The most distinctive residue of this site is a loop histidine, which sits among other histidines and aspartates in a polar cluster bordered by aromatic side chains. It belongs to the target, the bacterial UPF0173 metal-dependent hydrolase A2287_00770, and the binder is a nanobody.

Target sequence: MTVEIKYLGHSAFLIIHNDHSILIDPFLVNSPISVNELNVQDILLTHAHGDHLGDSIEISKEKNATITAIFELANYCSSQGVNANGVNLGGKVPFSWGYAYWLPASHSSSTPEGNYGGSPASILLNIKGVSIYHAGDTGLHYDLKMIGEVYKPDIALLPIGSYYTMGINEAVIAAKWLGSSKVIPIHYNTFPIIQANPEEFKAKIESETKSNCIILKPGELYSV

Starting nanobody: QVQLQESGGGLVQPGGSLRLSCAASGGTLGFSRLSWVRQAPGEGREWVSSIIWSSGQTFYADSVKGRFTIARDNVKNTLYLLMDSLKSDDTAVYYCAKEVFLESFPIVDHWGQGTQVTVSS

Here is the predicted structure of the unmutated complex.
């Protein structure tokens, strides 16, 4: 009945509704969840960098899960012997649980070997009427405002670690533009160069926007 | 957490062969880069060879090309270094390292304890 959003660490999420389980960007280093514990049907990737592609190939093989990603990344995954579907930016992609869009992100995308990974992306997924926006890795960019106006995501997952992505101040602006009722910080405190204080982010979100900030530790979940 | 345990080191004569093993337990190797790194007495650590666990793509330092072979066994979750035509210069402690990526930048996630290889002079 409810949609559960389980944070697995860094940018990894497990989205659960009844018998549907969707895994996003499963980089599970230091996650309390092991591959053996997962029961997933779909893996969605924002881009090809190693801290997002993560354990996807292994999980897809072990769990017979289908990977969906931007075309070049999907082809890379297929070349590794897993079932993958290629998509591109802006199109509505149907799934048994609802649908998803791959949308713009301001970043780059290459595999750990250095192969072109296609466009980096953010992902809007709609599961049983709940819309969740995973921003992926991104700087602040005006398509975030368009995304807020057109897609009106209920929940936004926003990087705050700075250096490679938005820091706190940029993510507060992104949250204003997206207009989501809830925001969850991601992509912070997992490596020394991307340190951020999530309580500072929460304070700014709740004082400067209409959103509430939910800070999750790896392994924790939020029910909608 | 992944734990790494090297084995297979020892004393060998010049021209001889050894196979080093690095058993991984307690986690997934995923899209990690696994590396052999060696350290001779009084020297810094020297990268020897790497493999991308998921794809099997391999890389070698010039000093070992044609003599060493890195390999993996997905079933046993074990990394190997097959060392042939050993020279006294190959004498070192050999470490297994698991690397993860932030963007495209590799960062060592875990080191093994090391195994000694001694090529007799």

All structures and outcomes here come from prediction, and none from measurement. Residues are numbered sequentially along each chain, not by an antibody scheme. Each mutant is made from the template, the best design so far, and compared with it.

## Mutant 1: positions 30 and 103

The mutations are glycine 30 to serine in CDR1 and glutamate 103 to serine in CDR3. Gly30 only grazes target Glu58. Glu103 hydrogen-bonds to target His49 and His107, rests against His49 and Tyr164, and makes backbone hydrogen bonds to Gly50 and Asp51.

The pair underperforms in silico, and no reliable pose emerges. Serine is probably too short to reach the histidines, though the mutations are not tested separately.

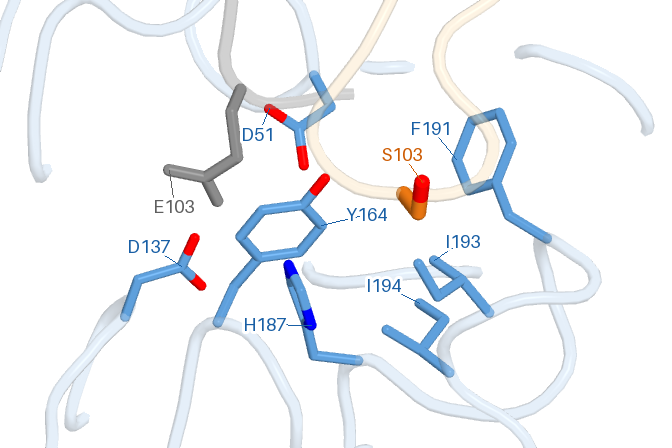
Glutamate 103 to serine, laid onto the template's pose, with the old side chain gray, the new one orange, and target residues including Asp51, Asp137 and Tyr164 blue. Throughout, dashed lines are the polar contacts of just the one model drawn; the text goes by what most predictions agree on, which may be fewer bonds.

## Mutant 2: position 103

Glutamate 103 to tyrosine replaces the same histidine-bonded carboxylate, which also lies close to the like charges of target Asp51 and Asp137.

This mutant underperforms the template in silico and cannot be placed with confidence. Any relief from charge repulsion is apparently outweighed by trading a compact hydrogen-bond acceptor for a bulky ring.

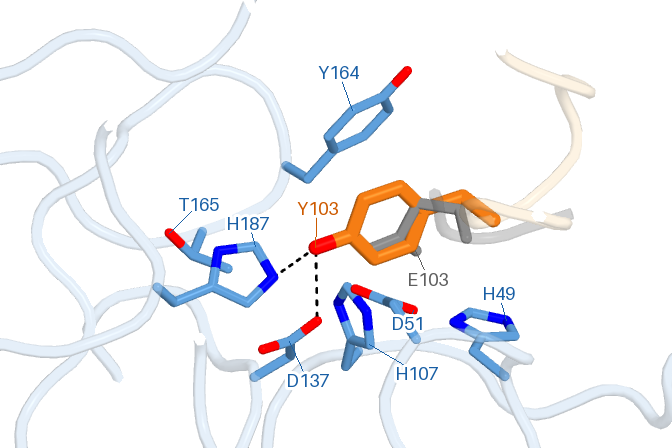
Glutamate 103 to tyrosine, with target His49, Asp51, His107, Asp137 and Tyr164.

## Mutant 3: position 102

Next door in CDR3, the mutation is leucine 102 to histidine. The leucine lies against target Tyr164 and Phe191.

In silico, histidine underperforms, leaving the pose uncertain. A polar imidazole is plausibly a poorer partner for these aromatic rings than an aliphatic side chain.

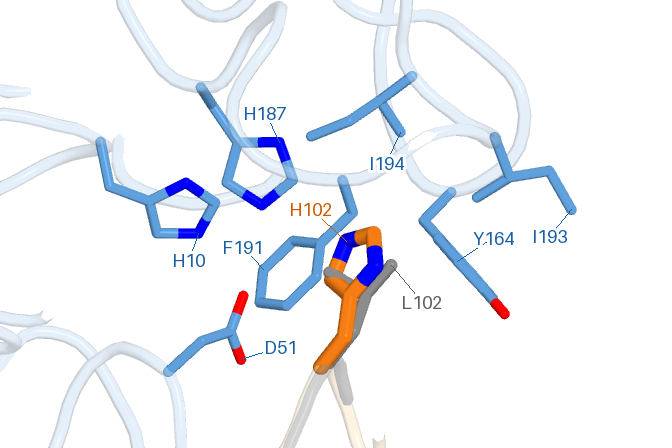
Leucine 102 to histidine, with target Tyr164, His187 and Phe191.

## Mutant 4: position 30

Glycine 30 to tyrosine puts a large ring where CDR1 just brushes Glu58, on a target helix.

The result underperforms in silico. There is no dependable pose to inspect, but the ring may need more room than the helix leaves.

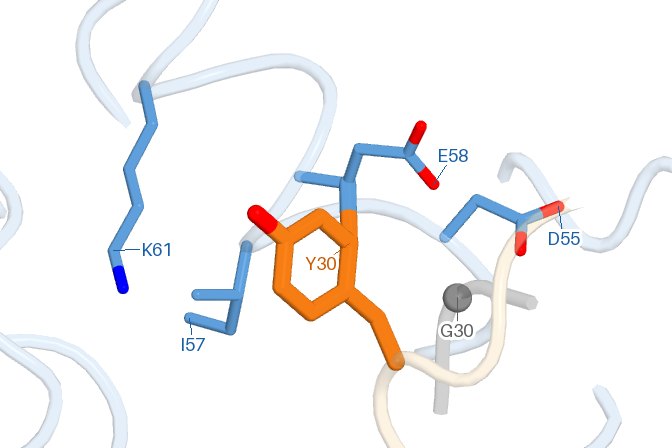
Glycine 30 to tyrosine, with target Asp55, Ile57, Glu58 and Lys61.

## Mutant 5: position 57

In CDR2, glutamine 57 to tyrosine changes a residue that leans on Glu113, in a target loop.

Tyrosine outperforms glutamine in silico and enters the template. It still lies against target Glu113, while binder Ile52 gains contact with target Pro112. The ring probably offers this loop a broader, more rigid surface to settle on.

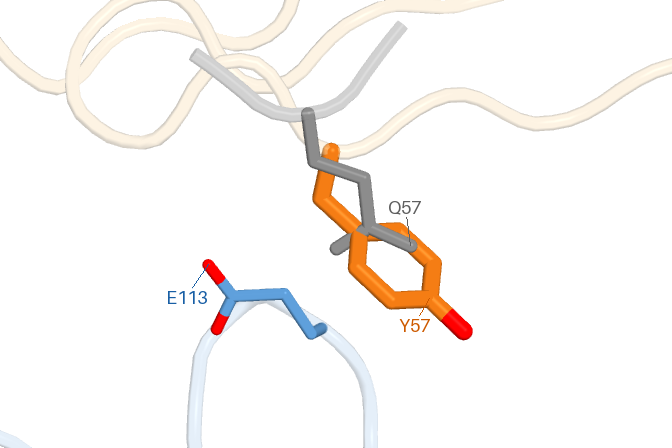
Glutamine 57 to tyrosine, beside target Glu113.

## Mutant 6: position 101

Phenylalanine 101 to asparagine replaces the CDR3 ring that sits against target Gly50 and Pro112.

It underperforms in silico by a wide margin, with no trustworthy pose. Glycine and proline make good surfaces for a flat hydrophobic ring, and a small polar amide presumably cannot cover them.

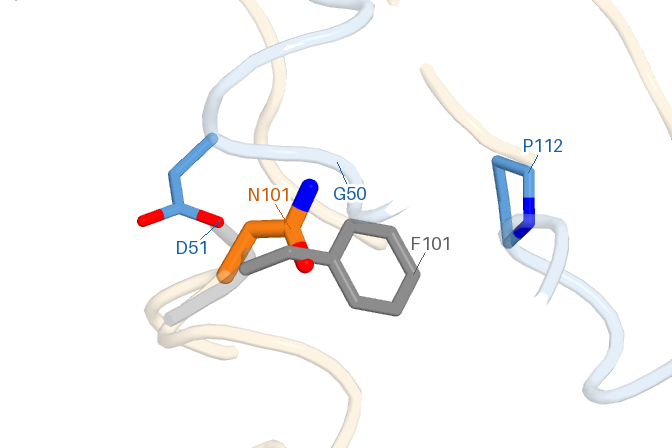
Phenylalanine 101 to asparagine, with target Gly50, Asp51 and Pro112.

## Mutant 7: position 57

Tyrosine 57 to lysine exchanges the ring on target Glu113 for a positive charge.

The lysine mutant underperforms in silico. Lys57 hardly reaches the glutamate, binder Ile52 loses target Pro112, and binder Phe31 shifts from target Gly54 to Tyr76. No salt bridge appears, suggesting that packing is worth more here than an opposite charge.

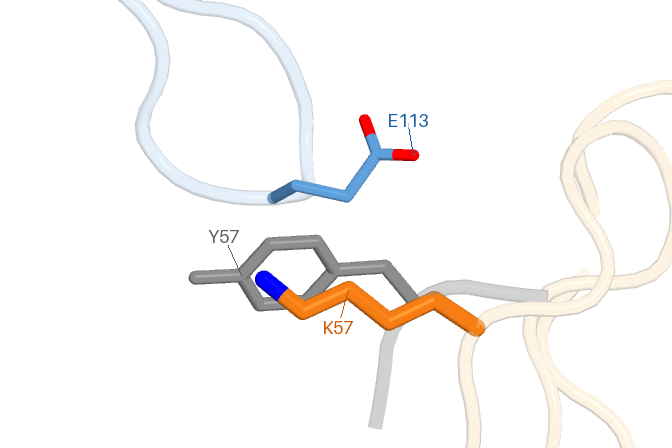
Tyrosine 57 to lysine, beside target Glu113.

## Mutant 8: position 31

Phenylalanine 31 to alanine trims a CDR1 ring to a methyl group. In the starting design the ring touches target Leu53, Tyr76 and Pro112, but in the current template it lies on Gly54 and Asp55.

Alanine strongly outperforms it in silico and is carried forward. Ala31 nestles against target Leu53 and Gly54, with a hydrogen bond between its backbone and that of Gly54. Binder Ser55 also gains a backbone hydrogen bond to target Gln80. The likely reading is that the ring holds the nanobody off the surface, whereas alanine lets both CDR1 and CDR2 settle in.

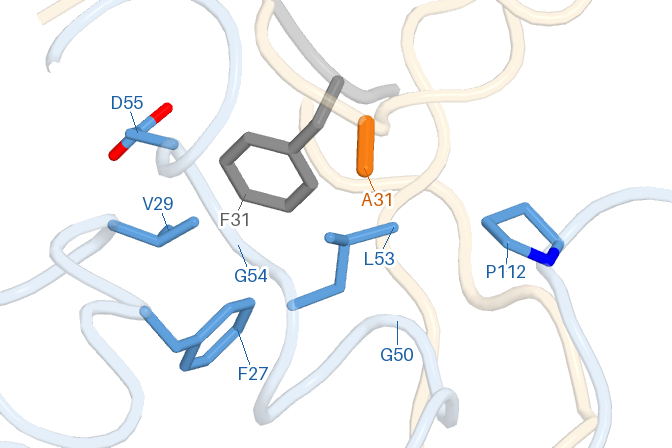
Phenylalanine 31 to alanine, with target Phe27, Leu53, Gly54, Asp55 and Pro112.

## Mutant 9: position 54

Serine 54 to threonine adds a methyl group to a CDR2 residue that touches target Ile57 and hydrogen-bonds to target Gln80.

The mutant roughly matches the template in silico, and serine stays. Thr54 keeps the isoleucine contact but lacks the hydrogen bond, so that bond may contribute little, or the methyl may compensate.

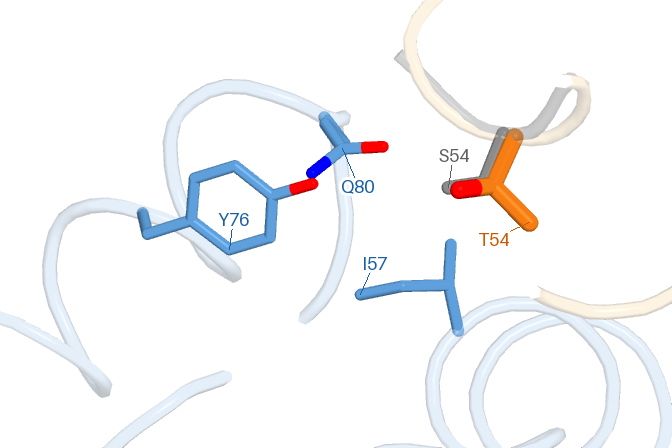
Serine 54 to threonine, with target Ile57, Tyr76 and Gln80.

## Mutant 10: positions 102 and 107

Leucine 102 to tyrosine and isoleucine 107 to phenylalanine make CDR3 more aromatic. Both original residues contact target Phe191, and the leucine also meets Tyr164.

Together they underperform in silico. Tyr102 keeps the leucine's partners and adds target His10, His187 and Ile194, while binder Phe107 finds no lasting contact. The cost could come from that lost packing or from crowding a polar ring into the site. Either way, wider contact at one position does not guarantee a better design.

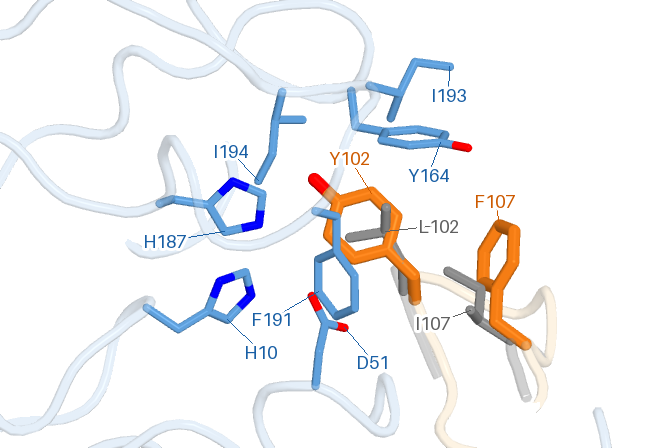
Leucine 102 to tyrosine and isoleucine 107 to phenylalanine, with target His10, Tyr164, His187, Phe191 and Ile194.

## Mutant 11: position 55

The mutation is serine 55 to methionine. This CDR2 serine hydrogen-bonds to target Glu113 and makes a backbone hydrogen bond to Gln80.

Methionine underperforms severely in silico. It lies against target Tyr76 and Gln80 but forms neither bond. Binder Ile52 also loses target Glu113, and binder Ser54 loses its bond to Gln80, so the longer chain seems to unseat its CDR2 neighbours.

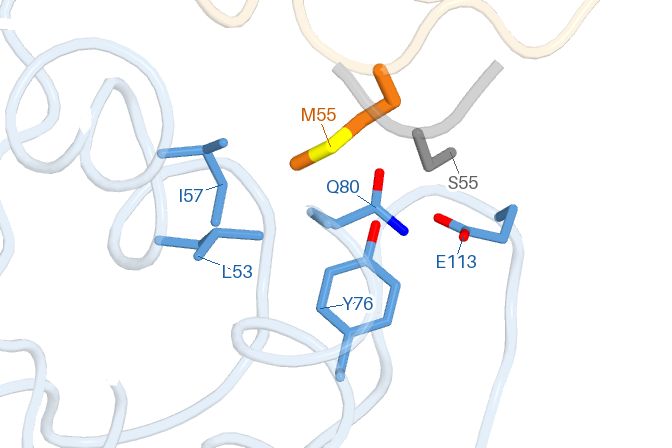
Serine 55 to methionine, with target Tyr76, Gln80 and Glu113.

## Mutant 12: positions 30 and 105

Glycine 30 to serine now comes with phenylalanine 105 to isoleucine. Gly30 skims target Gly54, Asp55 and Glu58, while Phe105 in CDR3 has no consistent partner.

This combination outperforms the template in silico, and both mutations are kept. Ser30 hydrogen-bonds to target Asp55 and Glu58, binder Thr28 switches from packing against Glu58 to hydrogen-bonding with it, and Ile105 reaches target Tyr164. A small hydroxyl suits the acidic helix and an aliphatic chain suits the ring, so either could supply the gain. The result also points to the loss of Glu103 as the likelier trouble in mutant 1.

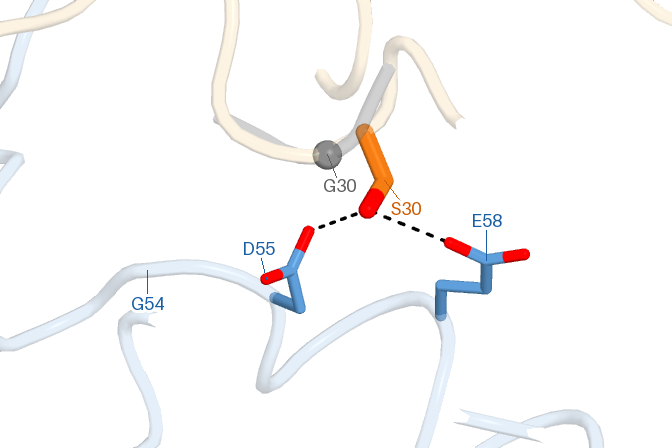
Glycine 30 to serine, with target Gly54, Asp55 and Glu58.

## Mutant 13: positions 59 and 103

Phenylalanine 59 to lysine and glutamate 103 to arginine both add positive charge. Phe59 in CDR2 makes only glancing contact with target Glu113. Glu103 bonds to target His49 and His107, near Asp51 and Asp137.

In silico the mutant underperforms heavily, and its pose is unresolved. The aspartates might seem to invite arginine, but it is long and cannot accept hydrogen bonds as a carboxylate does. That explanation fits the other Glu103 replacements, although Lys59 may share the blame.

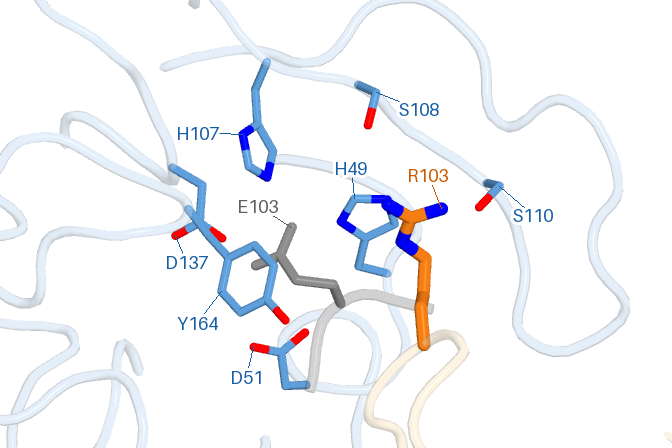
Glutamate 103 to arginine, laid onto the template's pose, with target His49, Asp51, His107 and Asp137.

## Mutant 14: positions 55 and 59

Serine 55 to glycine is paired with phenylalanine 59 to arginine. The serine links target Gln80 and Glu113 through hydrogen bonds, and the phenylalanine sits at the fringe of Glu113.

The double mutant underperforms in silico. Gly55 scarcely meets either target residue, and Arg59 finds no stable partner. Losing the serine's bonds is a plausible cause, though the arginine's effect cannot be separated out.

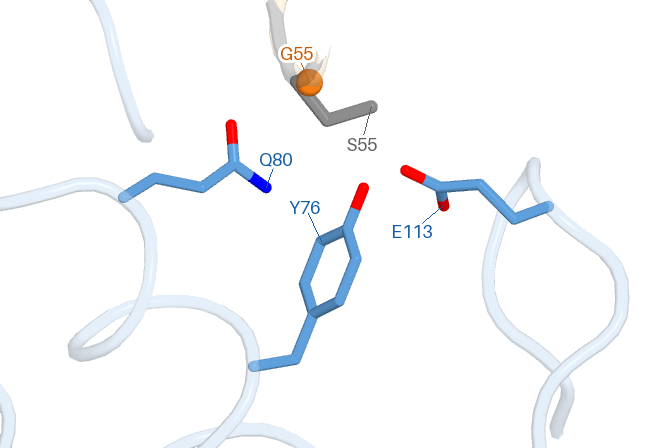
Serine 55 to glycine, with target Tyr76, Gln80 and Glu113.

## Mutant 15: position 55

Serine 55 to lysine puts a long, basic chain in place of the same link between target Gln80 and Glu113.

Lysine greatly underperforms serine in silico. It touches target Tyr76, Gln80 and Glu113 and hydrogen-bonds to Ser79, but the original bonds are gone. Methionine and glycine lose them too, which suggests that the serine's particular geometry is what counts.

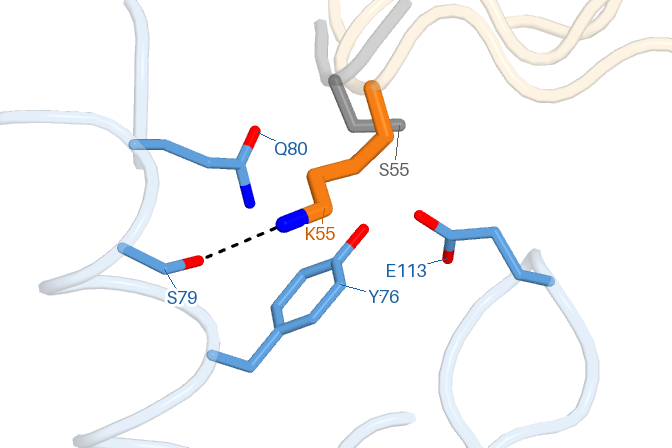
Serine 55 to lysine, with target Tyr76, Ser79, Gln80 and Glu113.

## Mutant 16: positions 30 and 101

Here the mutations are serine 30 to asparagine and phenylalanine 101 to asparagine. Ser30 bonds to target Asp55 and Glu58, and Phe101 covers target Gly50 and Pro112.

The pair underperforms sharply in silico and yields no convincing pose. Losing the ring could be enough to explain this, as in mutant 6, so little can be concluded about Asn30.

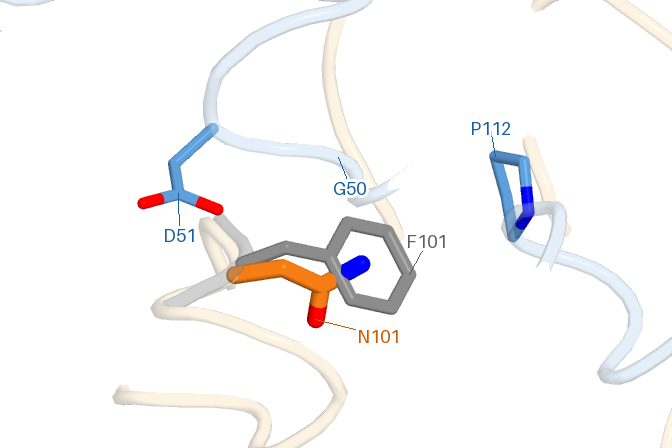
Phenylalanine 101 to asparagine, with target Gly50, Asp51 and Pro112.

## Mutant 17: positions 52 and 57

Isoleucine 52 to phenylalanine and tyrosine 57 to arginine both fall in CDR2. Ile52 rests on target Pro112 and Glu113, and Tyr57 on Glu113.

Against the template, this mutant underperforms in silico. The new side chains keep the same partners, so the contacts do not explain the result. Like lysine before it, Arg57 shows no salt bridge.

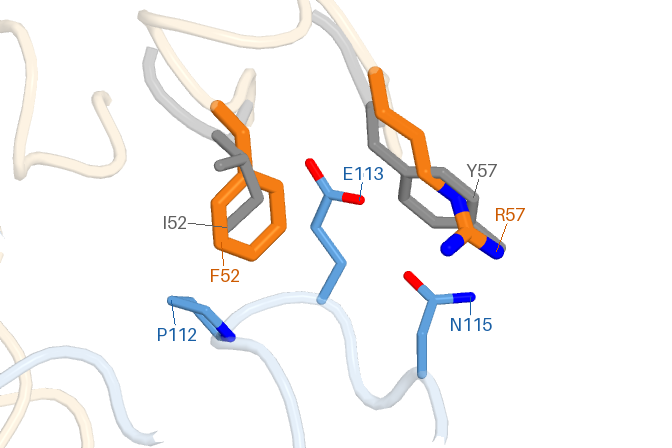
Isoleucine 52 to phenylalanine and tyrosine 57 to arginine, with target Pro112, Glu113 and Asn115.

## What the predictions favor

The best design is mutant 12, which carries glycine 30 to serine, phenylalanine 31 to alanine, glutamine 57 to tyrosine and phenylalanine 105 to isoleucine. It far outperforms the starting nanobody in silico, and its interface is confidently predicted.

Final sequence: QVQLQESGGGLVQPGGSLRLSCAASGGTLSASRLSWVRQAPGEGREWVSSIIWSSGYTFYADSVKGRFTIARDNVKNTLYLLMDSLKSDDTAVYYCAKEVFLESIPIVDHWGQGTQVTVSS

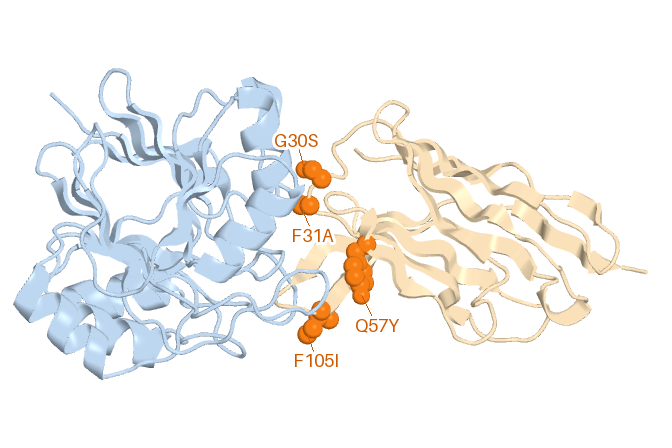
The whole final complex, with the target pale blue, the binder pale orange, and the side chains that differ from the start as orange spheres.

In CDR3, the predictions favor a glutamate at 103 facing target His49 and His107, despite the nearby aspartates. Around it they favor hydrophobic side chains, notably Phe101 over target Gly50 and Pro112, and Leu102 against target Tyr164 and Phe191. Binder Val100, Ile105 and Ile107 complete that packing, though none is tested alone.

In CDR1 they favor small residues: alanine at 31, close against target Gly54, and probably serine at 30 for the acidic helix. In CDR2 they favor serine at 55, bridging target Gln80 and Glu113, with Tyr57 and Ile52 resting on the loop that carries Glu113. Binder position 54 accepts serine or threonine.

The changes to avoid in the binder are bulk at 30, 31 and 55, polar replacements at 101 and 102, and loss of the carboxylate at 103. Acidic as the site is, every mutant that adds a lysine or arginine underperforms in silico, so the predictions favor close fit and short hydrogen-bonding side chains over added positive charge.